# Nanobody recognition of a Clp R domain-containing protein

The target is a Clp R domain-containing protein from the Terrabacteria group, possibly a single domain of it.

Target sequence: MQEARTSPRMKRVLERAAEIGWVHTGEPFVGTENVLRALVEDQDGIAASVLRELGVTHRIAERLDQIMSSTSYRTPSRTLHVTPPDE

Starting nanobody, numbered sequentially along the chain: QVQLQESGGGLVQAGGSLRLSCTTSGFTGDRRSVSWFRQAPGEEREFVGAILWTGGTIYYADSVKGRFTISRDNAKNTFYLQMNSLKTEDTAVYYCAALEFDSDTLTVYTYWGQGTQVTVSS

Folding the sequences together gives this model.
């Protein structure tokens, strides 16, 4: 029996996605938008190559950066937001 | 266990400078990203700037760009926030936060310091 393994490229993409999702909020979660943003900048990857072939790479990056920099995105867990983490 | 400790806060006149330190300990590797935040009484926590592990990218909030500089000293496991041309609006408790990614478990960990007070008087 063989299990599927995560490639080194995928691990680097996930690390980058985690940083992208965390940097402006301090919150340790990774959304699909963070993964897509990381994939777009992974220039040697097949995913980025396909997006570049379709001519959408710049527009995706620009739109995602716009969304992730917005106040409503950066405070989606704003229900009585607490100073992170007290324990 | 992982710990972050801010230091270097205090009282300073407007136009002055301070350097904050974020000393990190207990990390299992060198791959850590640090982000600085600040919070004034009655206000939401605000992003100040960050230095990321991947690519060494450094980010700043527009409100501090050109006045604040982030750096690191790997030998001392310390990250710095150099604050110049301070304004009364910079008065806040400043926090550092760190991100660690475990590539074996694909797990994201984040850690926070206790904060250091910066007070800018006119």
């Amino acid at each position: 029996m063989q299990e599927a393994r995560t490639s080194p490229r995928m691990k680097r993409v996930l690390e980058r996605a985690a940083e992208i999702g965390w940097v402006h909020t301090g919150e340790p979660f990774v959304g699909t938008e963070n993964v897509l943003r990381a994939l777009v900048e992974d220039q040697d990857g097949i995913a980025a190559s396909v997006l570049r072939e379709l001519g959408v790479t710049h527009r995706i990056a620009e739109r995602l950066d716009q969304i992730m920099s917005s106040t409503s995105y950066r405070t989606p867990s704003r229900t009585l937001h607490v100073t992170p983490p007290d324990e | 266990q992982v710990q972050l400790q801010e230091s270097g806060g205090g009282l300073v006149q407007a136009g002055g400078s301070l350097r904050l330190s974020c000393t990190t300990s207990g990390f299992t590797g060198d791959r850590r990203s640090v982000s600085w935040f600040r919070q004034a009484p009655g206000e939401e926590r605000e992003f100040v700037g960050a230095i990321l592990w991947t690519g060494g990218t450094i980010y700043y909030a527009d409100s501090v760009k050109g006045r604040f500089t982030i750096s690191r000293d790997n030998a001392k496991n310390t990250f710095y926030l150099q604050m110049n041309s301070l304004k009364t609006e910079d008065t806040a408790v400043y926090y550092c936060a760190a991100l660690e990614f475990d590539s074996d478990t694909l797990t994201v960990y984040t850690y926070w310091g206790q904060g250091t007070q910066v007070t800018v008087s006119s």

Nothing here is measured: all structures and effects on binding are a model's predictions.

## 1. A97F

The swap A97F, at the base of CDR3, gives a poorer predicted binder than the starting nanobody, which remains the parent sequence. Alanine only grazes target Trp22, whereas phenylalanine rests against both Trp22 and Gly26. However, the pose shifts and binder Ser33 and Ser35 lose contact with that tryptophan, suggesting too little room for the added ring.

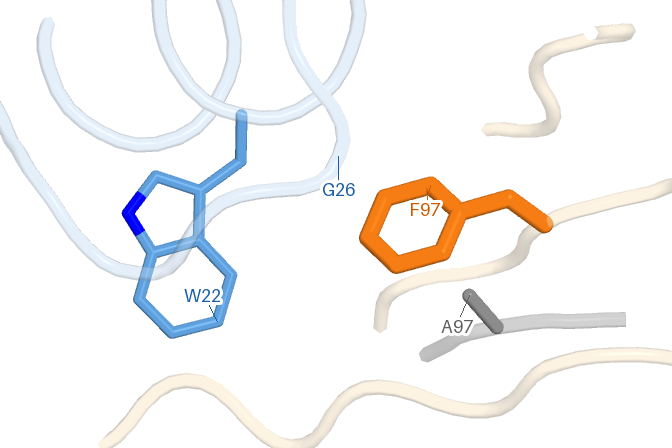
A97F beside target Trp22 and Gly26, with the old side chain in gray, the new one in orange and target residues in blue. Throughout, dashed lines are the polar contacts of just the one model drawn; the text counts only contacts that most of the models share.

## 2. G55R and T110Q

Pairing G55R in CDR2 with T110Q in CDR3 leaves predicted binding about the same, so the parent sequence stands. Where glycine had no steady contact, Arg55 forms a salt bridge and a backbone hydrogen bond with target Glu41, though it approaches the like charge of target Arg16. Gln110 keeps threonine's contact with target Pro28 and bonds to the Gly26 backbone. The pose shifts, and losses at target Val23, His24 and Thr25 may offset these gains.

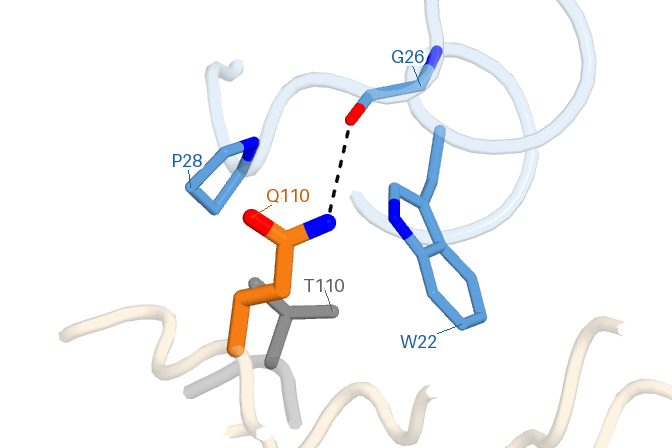
T110Q with target Trp22, Gly26 and Pro28.

## 3. T57D and V108P

With T57D in CDR2 and V108P in CDR3, the candidate is a better predicted binder and becomes the parent sequence. Threonine had no steady partner, but Asp57 forms a salt bridge with target Arg16. Pro108 touches target Ala18 and Pro28 as valine did, and binder Phe101 now reaches Ala18 too. The charge pair or a stiffer loop could be responsible, and this candidate cannot separate them.

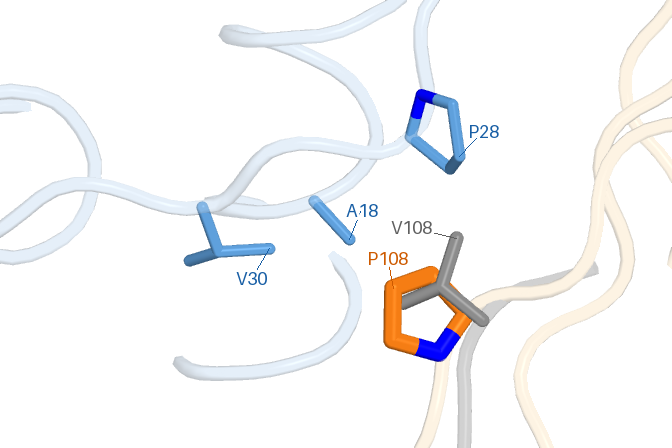
V108P near target Ala18, Pro28 and Val30.

## 4. P108F and T110A

A poorer predicted binder results from the CDR3 swaps P108F and T110A, and both are dropped. Phe108 keeps target Ala18 but trades Pro28 for Leu14 and Val30. Binder Phe101 loses target Leu14 and Ala18, as though the two rings compete for one hydrophobic patch. Ala110 also lacks the hydroxyl of threonine, which in the parent sequence hydrogen-bonds to target Trp22.

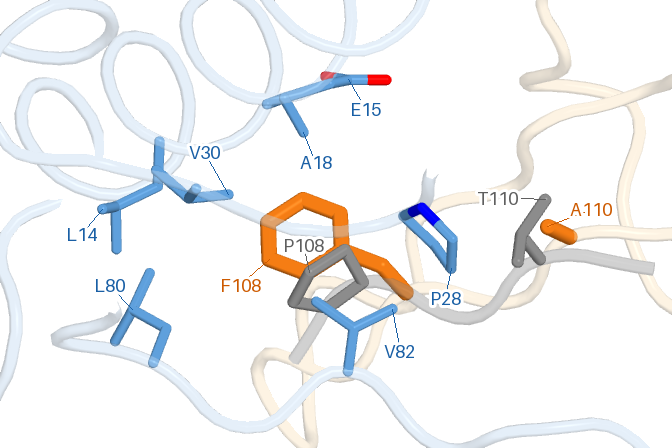
P108F and T110A among target Leu14, Glu15, Ala18, Pro28 and Val30.

## 5. L52Q

L52Q in CDR2 makes the nanobody a poorer predicted binder, so leucine stays. Leucine lies across target Glu19, Trp22 and Val23, while glutamine gives up Trp22 and hydrogen-bonds to Arg16. Binder Thr54 meanwhile loses its own bond to that arginine and its close fit against target Glu15 and Glu19. The amide seems to replace an existing bond at the cost of nonpolar contact.

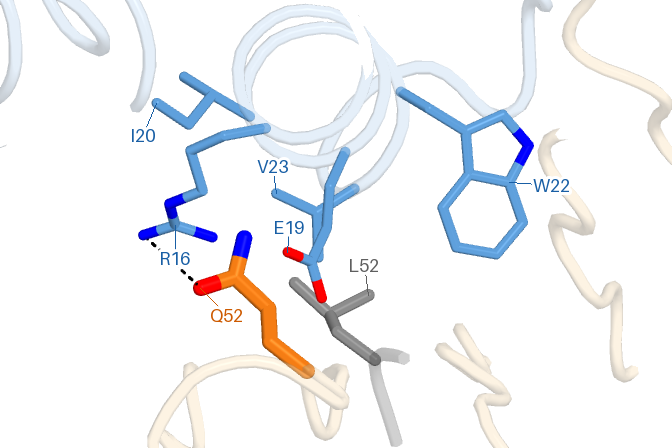
L52Q with target Arg16, Glu19, Ile20, Trp22 and Val23.

## 6. D57W

The candidate carrying D57W is a poorer predicted binder and is set aside. Tryptophan leans against target Arg16 but cannot form aspartate's salt bridge, and a new contact between binder Tyr59 and target Val23 does not compensate. This single swap suggests that a complementary charge is worth more here than a large surface.

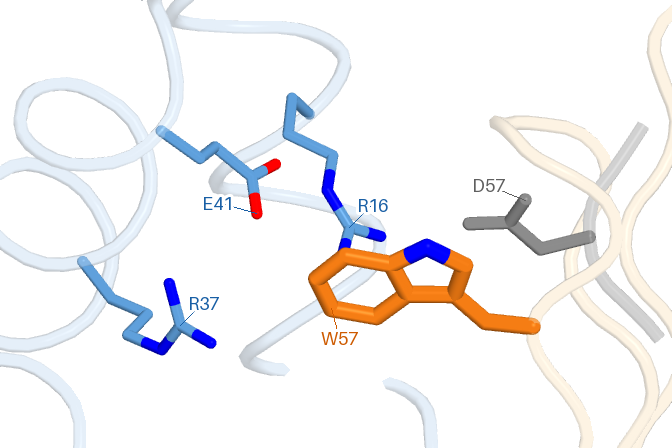
D57W near target Arg16, Arg37 and Glu41.

## 7. G55R

On its own, G55R yields a better predicted binder and joins the parent sequence. Arginine extends from a previously unengaged CDR2 position to lie against target Arg16 and Glu41. The added contact apparently outweighs repulsion from Arg16, perhaps because binder Asp57 now balances that charge. Candidate 2 had a different parent sequence and also carried T110Q, so the reason for its different outcome is uncertain.

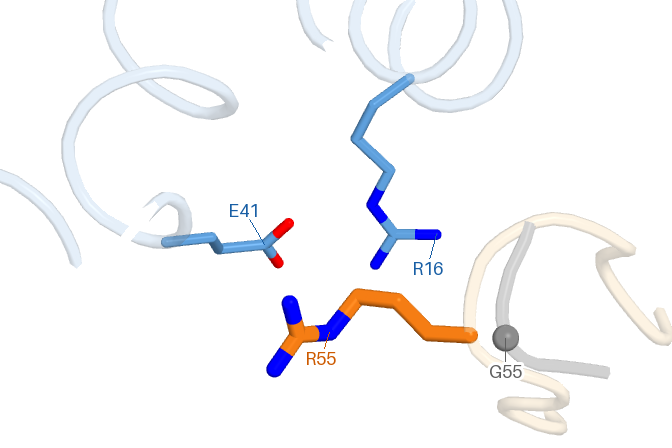
G55R with target Arg16 and Glu41.

## 8. D30G

After D30G in CDR1, predicted binding is essentially unchanged, and Asp30 is retained. Neither aspartate nor glycine touches the target consistently, which fits a position outside the interface.

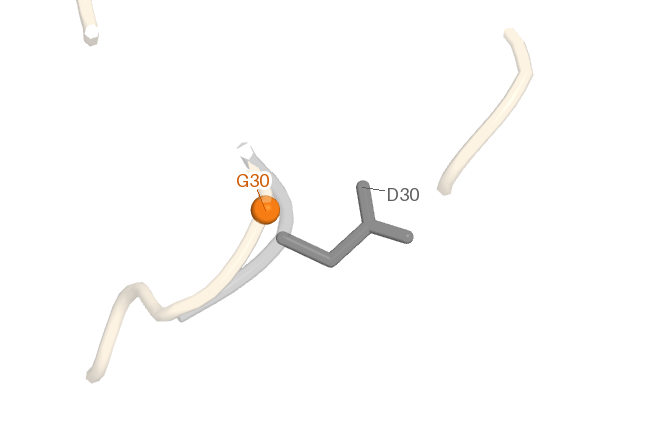
D30G, with no target residue near enough to draw.

## 9. A98L and L99Y

Together, A98L and L99Y in CDR3 produce a poorer predicted binder, and neither is kept. Position 98 only brushes target Trp22 with either side chain. Leu99 spans target Ala18, Glu19 and Trp22, but tyrosine misses Ala18. The pose shifts, bringing framework contacts with target Thr71 and Arg74 while separating binder Ser33 and Ser35 from the tryptophan. As in candidate 1, crowding is a plausible cause.

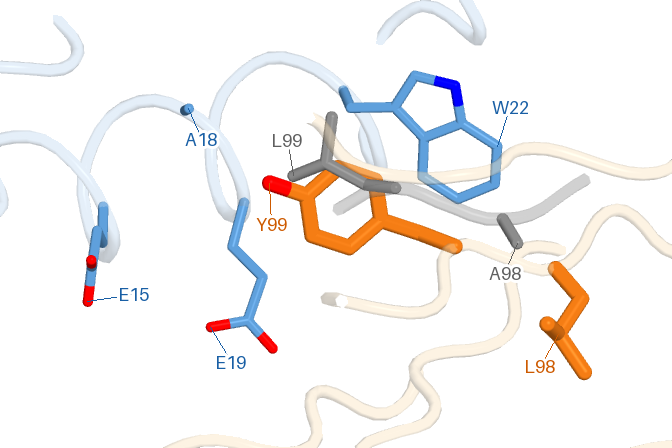
L99Y and A98L beside target Glu15, Ala18, Glu19 and Trp22.

## 10. S33I and L99I

Combining S33I in CDR1 with L99I in CDR3 gives a far poorer predicted binder, which is discarded. The model cannot place it reliably on the target, so there are no new contacts to interpret. In the parent sequence, Ser33 hydrogen-bonds to target Glu19, and both swapped residues touch target Trp22. An isoleucine side chain cannot supply that bond, but either swap could be at fault.

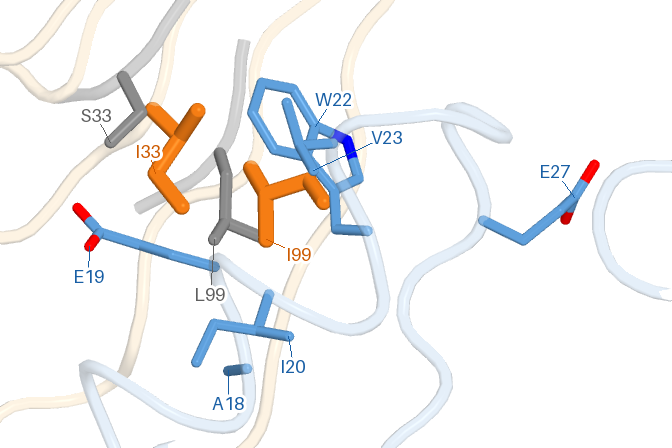
L99I and S33I, laid onto the parent sequence's pose, near target Ala18, Glu19, Trp22 and Val23.

## 11. F101I

The single CDR3 swap F101I leads to a poorer predicted binder, so Phe101 remains. Its ring covers Leu14, Glu15 and Ala18 along the target helix, whereas isoleucine reaches only Glu15. Binder Leu99 and Pro108 also lose target Ala18, and binder Thr110 loses its bond to target Trp22. The ring appears both to cover the helix and to support the surrounding loop.

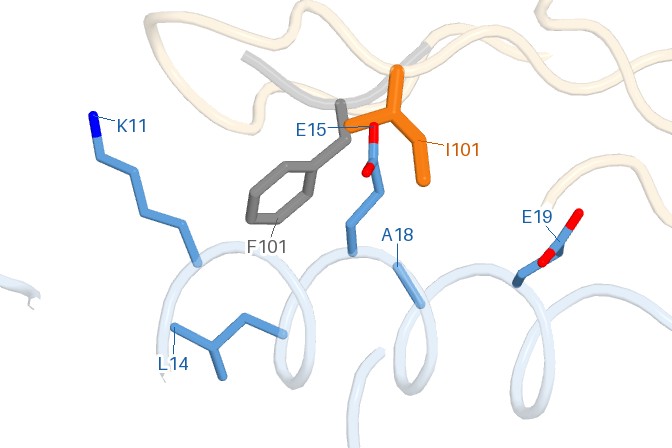
F101I against target Lys11, Leu14, Glu15, Ala18 and Glu19.

## 12. R31K, S33D, F101L and P108F

This candidate carries R31K and S33D in CDR1 with F101L and P108F in CDR3; it is a far poorer predicted binder and goes no further. Lys31 loses arginine's salt bridge to target Glu15, and Asp33 puts a negative charge beside target Glu19, where serine offered a hydrogen bond. Leu101 retains only target Glu15, while Phe108 adds target Val30. CDR2 also loses hydrogen bonds to the helix. With so much disturbed, no single swap can be blamed.

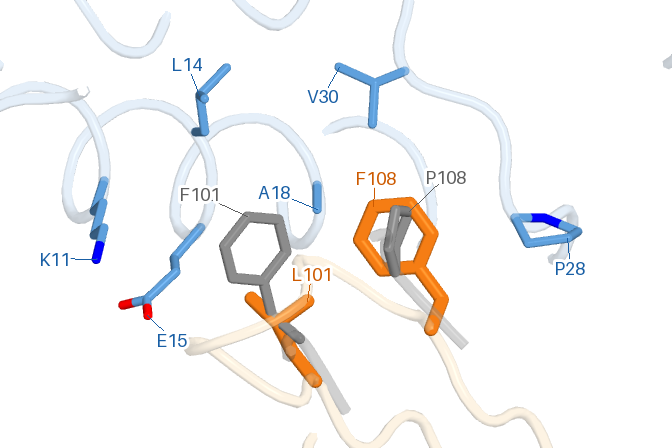
P108F and F101L with target Lys11, Leu14, Glu15, Ala18, Pro28 and Val30.

## 13. A50L and F101V

A50L in CDR2 and F101V in CDR3 make a much poorer predicted binder, leaving the parent sequence as it is. Leu50 meets target Trp22 and Val23, where alanine hardly reached Val23, but binder Ser35 and Phe37 lose contacts nearby. Val101 gives up target Leu14 and Ala18, as isoleucine and leucine did. Losing the ring probably contributes, although the share due to Leu50 is unknown.

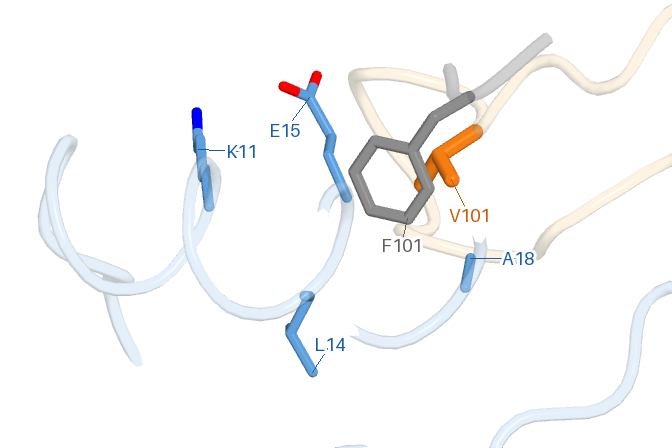
F101V beside target Lys11, Leu14, Glu15 and Ala18.

## 14. G29S, E100Y, S103L and T110Q

G29S in CDR1, with E100Y, S103L and T110Q in CDR3, gives a better predicted binder, and all four enter the parent sequence. Positions 29 and 100 have no steady target partner before or after. Serine at 103 only skimmed target Lys11, whereas leucine lies along Lys11 and Glu15 and hydrogen-bonds to Lys11 through its own backbone. The carbon stems of such charged residues can suit a nonpolar neighbor.

Gln110 exchanges threonine's bond to target Trp22 for one to the Gly26 backbone, and binder Arg55 gains a bond to the backbone of target Glu41. Binder Ser35 and Phe37 lose contacts with target Val23, His24 and Thr25, apparently a tolerable cost. The contacts point toward positions 103 and 110, but no swap is isolated.

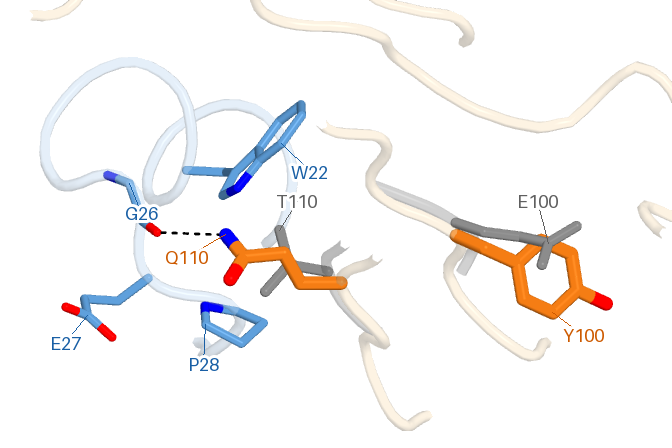
T110Q and E100Y with target Trp22, Gly26, Glu27 and Pro28.

## 15. L99M and P108W

With L99M and P108W in CDR3, the nanobody is a poorer predicted binder, and the pair is dropped. Methionine keeps leucine's helix contacts but loses target Pro28. Trp108 touches that proline and adds target Ala18, yet binder Gln110 comes away from the proline and binder Arg55 loses its bond to the target backbone. The bulky ring may be displacing its neighbors.

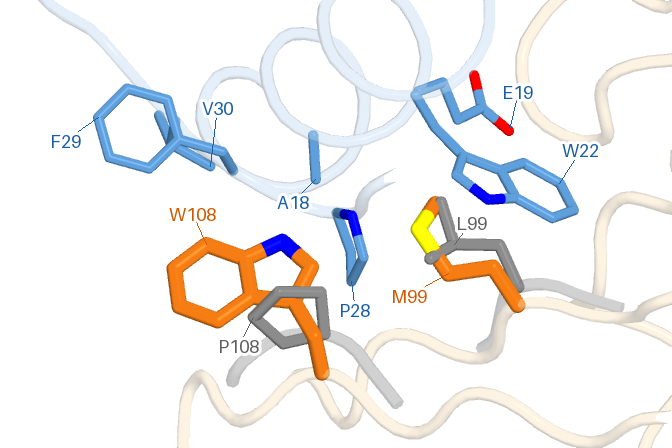
L99M and P108W near target Ala18, Glu19, Trp22 and Pro28.

## 16. T54S, L103S, P108F and Q110T

Adding T54S and P108F alongside the reversions L103S and Q110T produces a far poorer predicted binder, which is not carried forward. In CDR2, Ser54 keeps the hydrogen bonds to target Glu19 and adds one to Arg16, but lacks threonine's snug contact with Glu15 and Glu19. Ser103 loses target Glu15, Thr110 loses the bond to target Gly26, and Phe108 leaves target Pro28 for Ala18 and Val30. The pose shifts, and the restored contacts of binder Ser35 and Phe37 do not make up the difference.

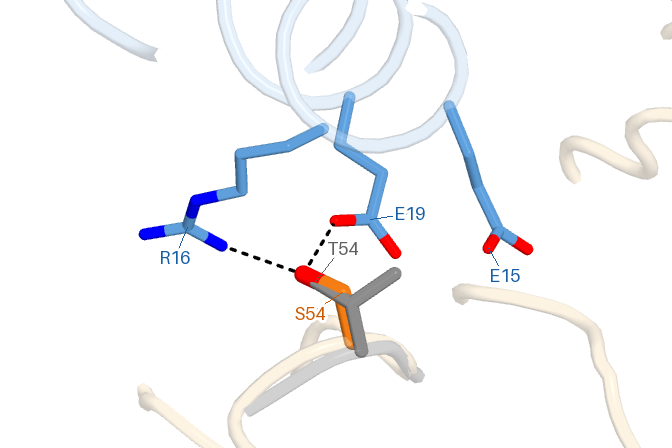
T54S beside target Glu15, Arg16 and Glu19.

## 17. T54Y

T54Y alone gives a poorer predicted binder, so Thr54 stays. The backbone bond to target Glu19 survives, but tyrosine lies against target Arg16 and abandons threonine's side-chain contacts with Glu15 and Glu19. Binder Arg55 loses its hold on target Arg16 and Glu41, suggesting that the ring intrudes on its space.

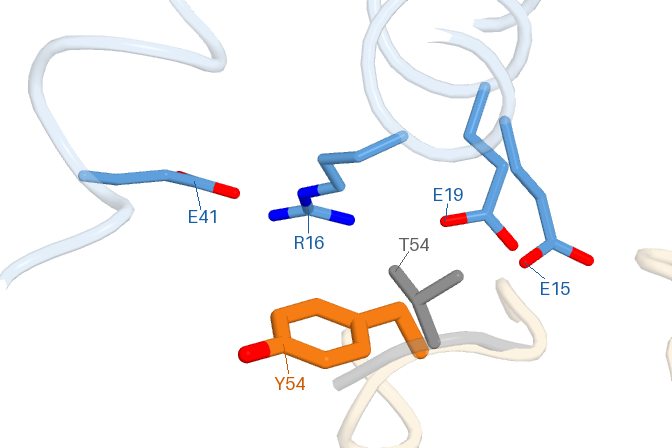
T54Y with target Glu15, Arg16, Glu19 and Glu41.

## The final design and what the target favors

Candidate 14 is the best design overall and a far better predicted binder than the starting nanobody. It carries G29S, G55R, T57D, E100Y, S103L, V108P and T110Q.

Final sequence: QVQLQESGGGLVQAGGSLRLSCTTSGFTSDRRSVSWFRQAPGEEREFVGAILWTRGDIYYADSVKGRFTISRDNAKNTFYLQMNSLKTEDTAVYYCAALYFDLDTLTPYQYWGQGTQVTVSS

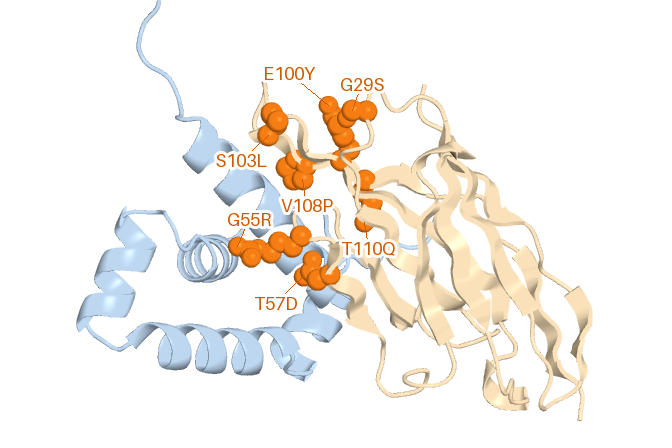
The final complex, with the target in pale blue, the binder in pale orange and side chains that differ from the start as orange spheres.

The predictions favor a binder that follows the target helix from Lys11 to Val23, with mostly polar partners in CDR1 and CDR2. Binder Arg31 pairs with target Glu15, and the small hydroxyl residues Ser33 and Thr54 bond to target Glu19. An acid at 57 complements target Arg16, and arginine at 55 reaches target Glu41. Single swaps support the choices at 54, 55 and 57, as well as leucine over glutamine at 52.

In CDR3 the predictions favor mostly nonpolar cover. The clearest case is the aromatic ring at 101, lying over target Leu14, Glu15 and Ala18. Leu99 beside target Trp22, Leu103 along target Lys11, and Pro108 and Gln110 at target Pro28 complete the surface, although their support comes only from combined swaps.

The predictions disfavor large rings at binder positions 54, 57 and 97, and smaller aliphatic residues at 101. Less certainly, they argue against aromatics at 108 and against replacing Ser33 or Leu99. On this target, a side chain that gains contacts by displacing those of its neighbors tends to give a poorer predicted binder.